Nanobody swaps against shikimate kinase

The target was shikimate kinase, an enzyme of the pathway that supplies aromatic amino acids. The site comprised helical residues, both hydrophobic and charged, with neighbouring loops and a strand. All structures and binding outcomes here were computed, not measured.

Target sequence: MNITLIGMAGAGKSAVGRKIAEILDYQFIDIDRIIAVKDSPQKLIDQFGEKHWLAKEARTVLKLKNISNSIISPGGSIIYSPRAMKFLKNISKIIFLDANPFIIKQRININSRGIIGLKIKSFEEVYDERRPLYKKYADIIIESENKNIAEISREILNLIKYK

Starting nanobody: QVQLQESGGGLVQPGGSLRLSCIASGRTSSLEAMGWFRQVPGKERTFVSGISWRTGRTYYVNSVKGRFTISRDRAKNTVYLQMNSLKPEDTAVYYCAAQLLHIFKTYWGQGTQVTVSS

Predicted complex (target, then binder):
Amino acid sequence: MNITLIGMAGAGKSAVGRKIAEILDYQFIDIDRIIAVKDSPQKLIDQFGEKHWLAKEARTVLKLKNISNSIISPGGSIIYSPRAMKFLKNISKIIFLDANPFIIKQRININSRGIIGLKIKSFEEVYDERRPLYKKYADIIIESENKNIAEISREILNLIKYK
Amino acid sequence: QVQLQESGGGLVQPGGSLRLSCIASGRTSSLEAMGWFRQVPGKERTFVSGISWRTGRTYYVNSVKGRFTISRDRAKNTVYLQMNSLKPEDTAVYYCAAQLLHIFKTYWGQGTQVTVSS
Repeated sequence: MNITLIGMAGAGKSAVGRKIAEILDYQFIDIDRIIAVKDSPQKLIDQFGEKHWLAKEARTVLKLKNISNSIISPGGSIIYSPRAMKFLKNISKIIFLDANPFIIKQRININSRGIIGLKIKSFEEVYDERRPLYKKYADIIIESENKNIAEISREILNLIKYK
Repeated sequence: QVQLQESGGGLVQPGGSLRLSCIASGRTSSLEAMGWFRQVPGKERTFVSGISWRTGRTYYVNSVKGRFTISRDRAKNTVYLQMNSLKPEDTAVYYCAAQLLHIFKTYWGQGTQVTVSS
């Protein structure tokens, strides 16, 4: 079984993903780290543009062939690629880590995390645009307000074990 | 760049009500959101409620939905938290928080004590 974590930057995808991968003895696949080996996602987006980043993110996801027992953590903008999302739905259970924009902005510097759209939109506008898409693609939604990594991880593990 | 002044805390019996207020001053022209966090000694500060400054959209943690109501007065740069049906587990120091457009920092007040005790 594969699990894909989706949600905004700052929702806890990488930390939760690593924790669950450790507990299940699963592989952790961080799409941003595959794309951005040397430079940050923000730096590459600034240099090559948002359209280039989105295409490379989708292409990287589509190259995940013959994987099992994996936690996949794509970037927050992956939901803009219907083709990548269809592929992810076919190979994994999709879990949306839902956090409100007030909490996300409290946790992270939104201007340095490679969030697509901030050149022309406020963070709240980007959040409002994306949240319906996250909900559309998710098999499971986890509310992450006031939960630490261990609590979110336990909730996910209980839900997938029950099946 | 933004200063926050809370008021309205105090001691109340279970089932009672309190209204917290927080006035923002300083560089308030780019205010994006205001809200409330609370902290119990020995634990991390946790989210209670928030409000978008321009749209008025509200956010609540599940444990306070239906009991707490957040509101804003944009002319006075003030956010309010009406706390009804208070329970002992609501006892905490309540911190006002503010966020500015395109600035990553969260600004904090000094906190106001709310104690719900039978």

Numbering ran sequentially along each chain, without an antibody numbering scheme. In the starting design, the first lead, binder A33, F37, F47, A97 and Q99 surrounded target F102. Binder E32 and R57 formed salt bridges with target K105 and D128, respectively. All swaps were in the binder.

The first mutant combined R to N at position 57 (CDR2) with I to W at position 103 (CDR3). Its predicted affinity was maintained. Neutral asparagine gave up the salt bridge to target D128, while tryptophan kept the backbone hydrogen bond to target K105. Either the bridge mattered little or the swaps offset each other.

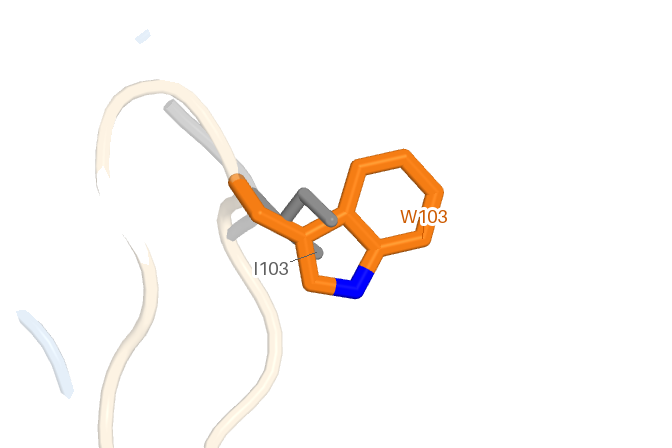
Binder I103W, old side chain gray and new orange, with no target residue (blue in close-ups) near enough to draw. The close-ups each come from a single predicted structure, whose polar contacts are dashed; only those that persist from model to model count as bonds in the text.

L to T at position 101 (CDR3) was evaluated next, and the predicted effect was neutral. Both side chains only grazed target K105 and S122, suggesting little need for a hydrophobic group there. Binder E32 gained a hydrogen bond to the target E124 backbone, without evident benefit.

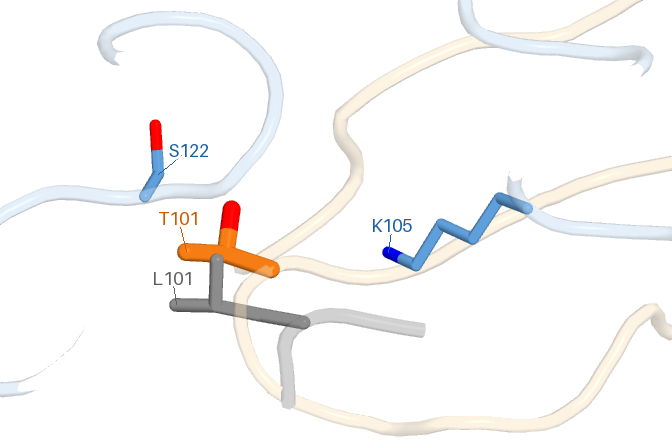
Binder L101T with target K105 and S122.

With G to Y at position 35 (CDR1) and Y to M at position 59 (CDR2), the nanobody ended up a far weaker predicted binder. No reliable binding mode emerged. The glycine had sat just beside target F102, and the original tyrosine had rested against target N100 and P101. Crowding at 35, loss of the ring at 59, or both could have been responsible.

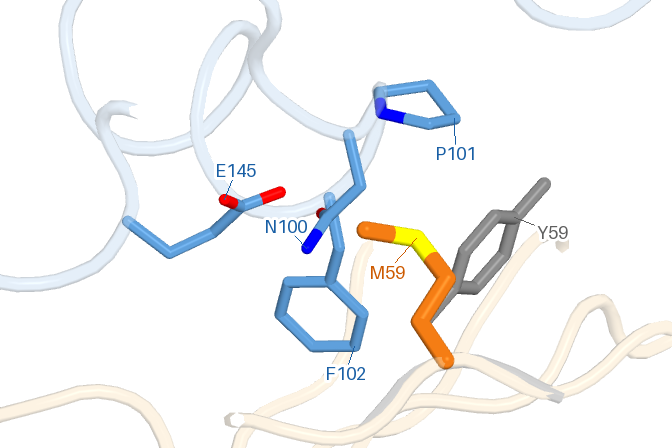
Binder Y59M, overlaid on the earlier design's pose, with target N100, P101, F102 and E145.

The mutant pairing G to R at position 35 with L to I at position 101 fell sharply in predicted affinity. It could not be placed on the target with confidence. Exchanging one peripheral aliphatic residue for another seemed the lesser suspect, since arginine brought bulk and charge beside hydrophobic target F102.

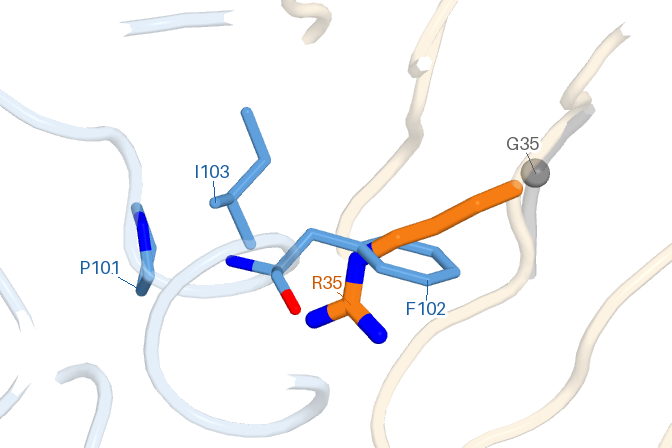
Binder G35R, overlaid on the earlier design's pose, with target P101, F102 and I103.

For G to A at position 50 (CDR2), the computed call was favorable. Glycine had hardly reached target F102, whereas alanine's methyl group packed against it, probably filling a small gap beside the ring. Binder F37 also gained contact with target Q106. This mutant became the current lead.

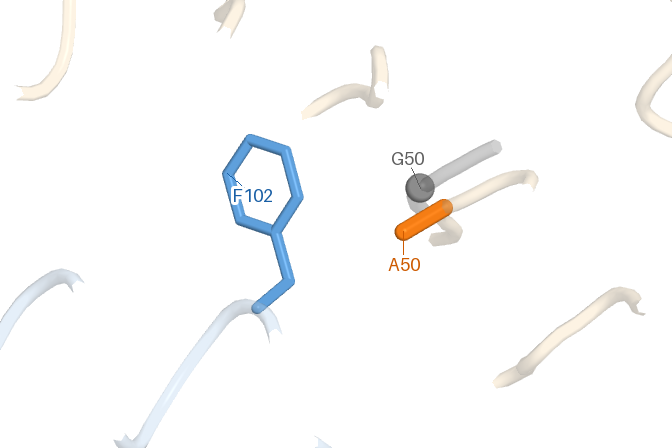
Binder G50A with target F102.

Swapping R to K at position 54 (CDR2) and Y to V at position 59 left a much weaker predicted binder. Lysine kept the charge but lost arginine's salt bridge to target E125. Valine still met target N100 but no longer covered P101, and binder F47 lost its contact with target N100. Neither swap could be blamed individually.

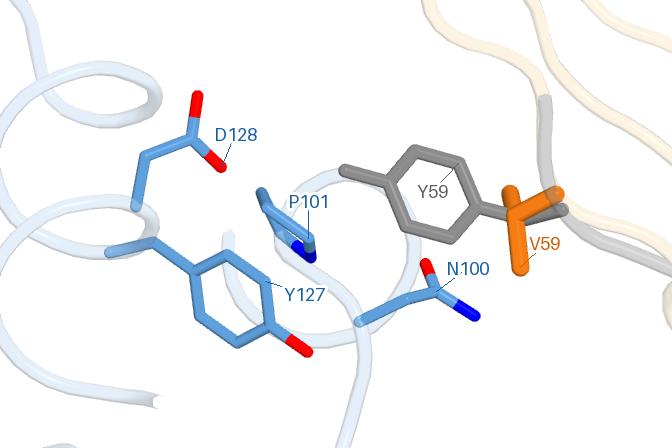
Binder Y59V with target N100, P101, Y127 and D128.

G to D at position 35, made alone, greatly decreased predicted affinity. Where glycine had skirted target F102, aspartate left no trustworthy pose. With tyrosine, arginine and aspartate all appearing in such mutants, the likeliest shared problem was lack of room, whatever the charge.

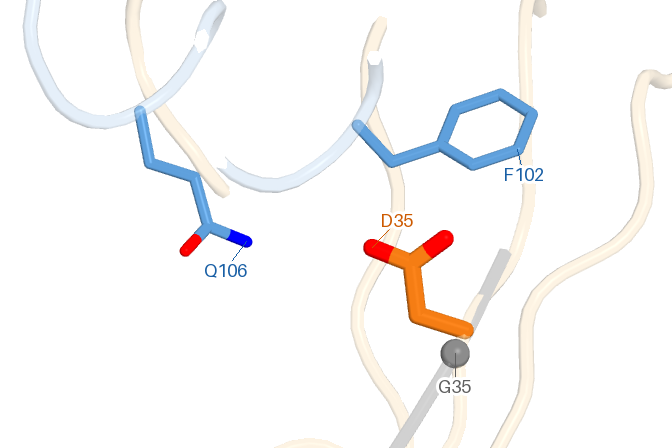
Binder G35D with target F102 and Q106.

A to V at position 98 (CDR3) drew a neutral prediction. Alanine had only brushed target F102, and valine made no consistent target contact, so its extra bulk apparently added no useful surface. Binder F47 gained packing on target F102, but binder E32 moved near the like-charged target E124.

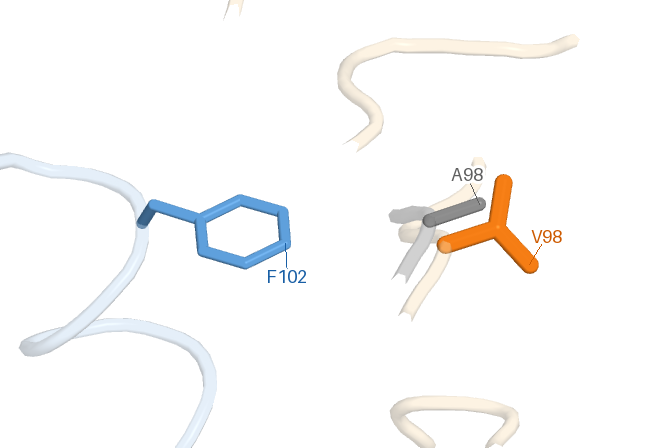
Binder A98V with target F102.

Swapping I to Y at position 103 produced a stronger predicted binder. Both residues hydrogen-bonded to target K105 through the backbone. Binder F47 gained packing on target F102, while binder F37 lost target I103 and Q106, and binder F104 lost target I108. These contacts did not explain the gain, though an effect on loop shape was possible. The mutant, carrying A50 and Y103, became the current lead.

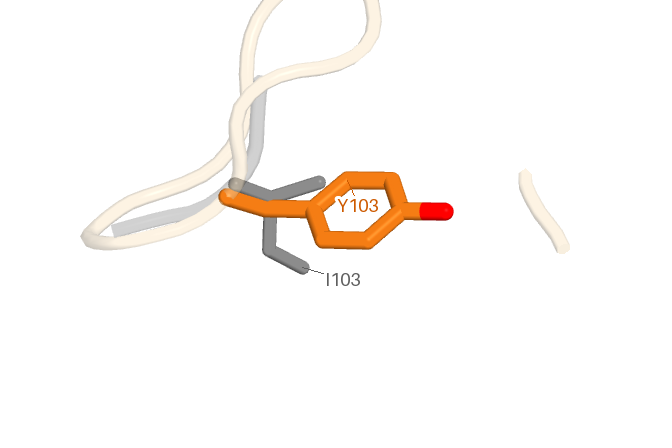
Binder I103Y, with no target residue near enough to draw.

With A to G at position 33 (CDR1) and L to I at position 101, predicted affinity held steady. Glycine largely gave up alanine's contact with target F102, and isoleucine stayed at the fringe of target K105 and S122. Binder F47 lost target F102 and binder H102 lost target S122, with no apparent net cost.

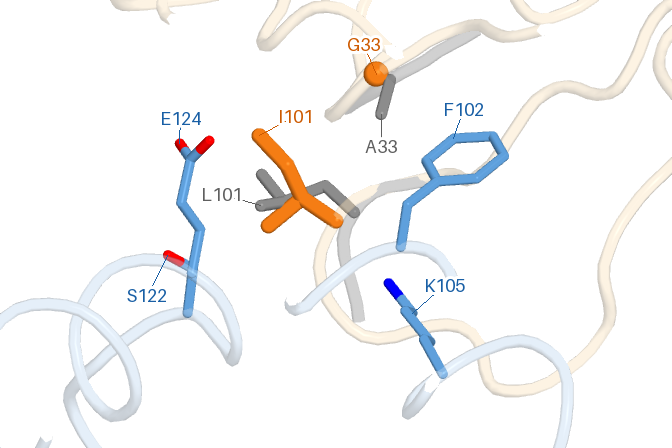
Binder L101I and A33G with target F102, K105, S122 and E124.

A to G at position 50, a reversion, was predicted to be unfavorable. Removing the methyl group undid the packing against target F102, and binder H102 lost contact with target S122. Alanine had now outperformed glycine in two backgrounds, supporting the idea of a small gap worth filling.

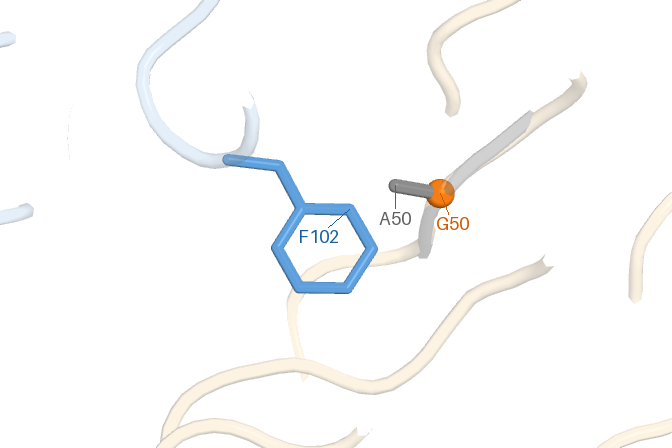
Binder A50G with target F102.

After swapping F to Y at position 104 (CDR3), the nanobody was expected to bind much like the current lead. Both rings lay against target N109, and the added hydroxyl found no hydrogen-bond partner on the target.

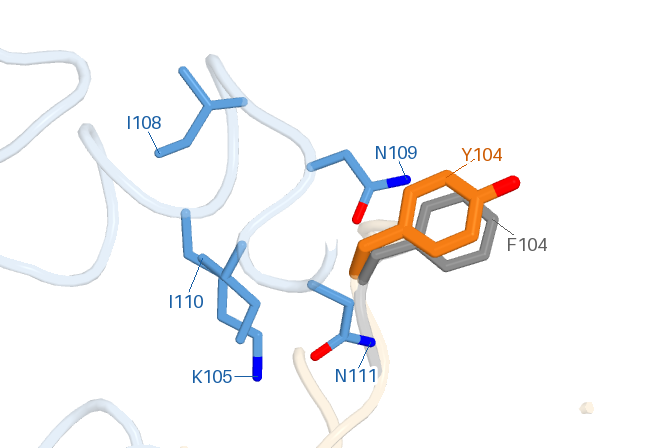
Binder F104Y with target K105, I108, N109, I110 and N111.

The mutant with F to V at position 104 dropped steeply in predicted affinity. Valine still touched target N109, but binder F47, H102 and W108 lost packing on target F102, S122 and Q106, respectively. New contacts, binder F37 with target I103 and a salt bridge from binder K65 to target E143, did not compensate. Valine's branching near the backbone may have shifted CDR3.

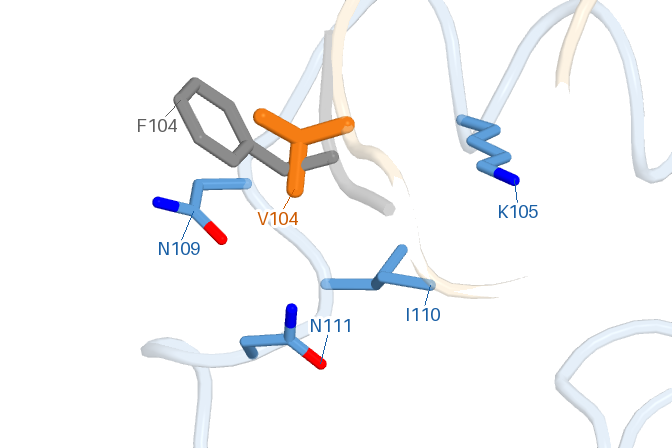
Binder F104V with target K105, N109, I110 and N111.

A to F at position 33 and F to P at position 104 were evaluated together, and the computed call was favorable. Alanine had met only target F102, but phenylalanine spanned target P101, F102 and E124. Proline kept the contact with target N109. Binder F47 also reached target E145, and binder T55 hydrogen-bonded to target E124. Broader aromatic packing, a stiffer CDR3, or both might have helped. Both swaps were carried into the new lead.

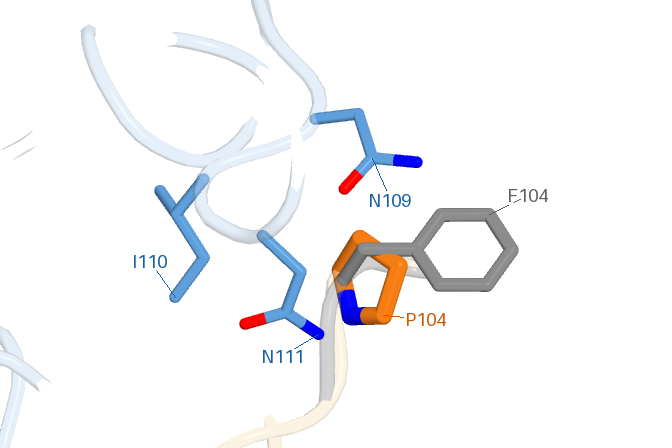
Binder F104P with target N109, I110 and N111.

Swapping F to N at position 33 and M to Y at position 34 (CDR1) gave a far weaker predicted binder. Asparagine hydrogen-bonded to target E124 and still met F102 but lost P101, while tyrosine, like methionine, scarcely touched target F102. Binder E32 lost its salt bridge to target K105 and its hydrogen bond to the target E124 backbone, and binder F47 lost target F102. Some new packing elsewhere did not compensate. Either swap could have disturbed CDR1.

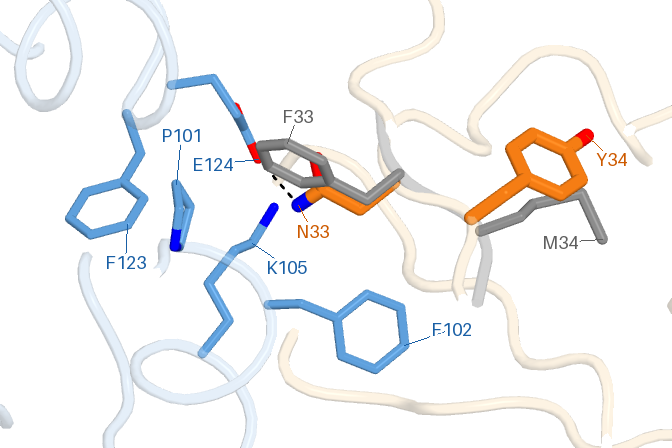
Binder F33N and M34Y with target P101, F102, K105, F123 and E124.

With S to R at position 52 (CDR2), predicted affinity decreased. Serine's hydrogen bond to target E124 gave way to a salt bridge with target D128. Binder E32, F33 and T55 also lost contacts with target E124, and binder R57 came near the like-charged target R131. The long side chain seemed to dismantle more than its bridge repaid.

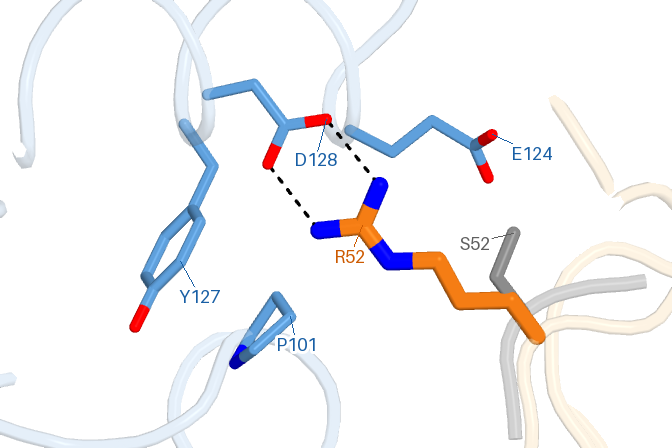
Binder S52R with target P101, E124, Y127 and D128.

The best design overall carried A to F at position 33, G to A at position 50, I to Y at position 103 and F to P at position 104. It was predicted to bind far better than the start, with a confidently modelled interface.

Final nanobody: QVQLQESGGGLVQPGGSLRLSCIASGRTSSLEFMGWFRQVPGKERTFVSAISWRTGRTYYVNSVKGRFTISRDRAKNTVYLQMNSLKPEDTAVYYCAAQLLHYPKTYWGQGTQVTVSS

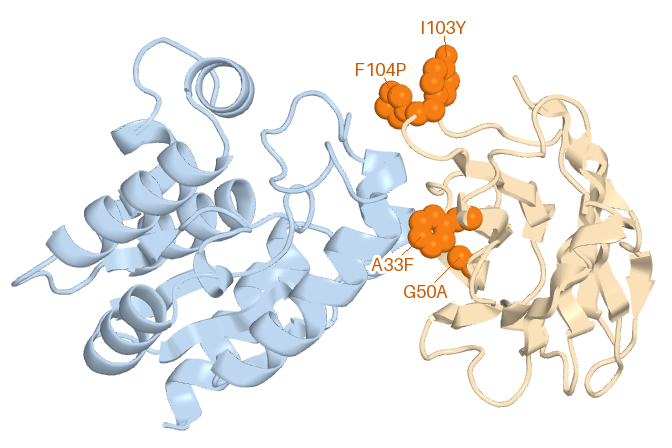
The final complex, target pale blue and binder pale orange, with side chains that differ from the start as orange spheres.

The predictions favored a close hydrophobic enclosure of target F102, built from binder F33, F37, F47, A50, A97 and Q99, with alanine preferred to glycine at 50 and glycine retained at 35. Around that core, they favored short polar side chains at binder 52 and 55 facing target E124, and acidic binder E32 facing target K105. In CDR3, which held target K105 through backbone hydrogen bonds, they favored tyrosine at 103. Position 104 accepted an aromatic ring or, alongside F33, proline, while positions 98 and 101 tolerated the modest swaps tried.

The predictions argued against bulk or charge at binder 35, arginine at 52 and valine at 104. They also supported keeping binder F33, M34, R54 and Y59, although those were only replaced in paired swaps. A new salt bridge or hydrogen bond brought no predicted gain when it came at the expense of established contacts around target F102 and E124.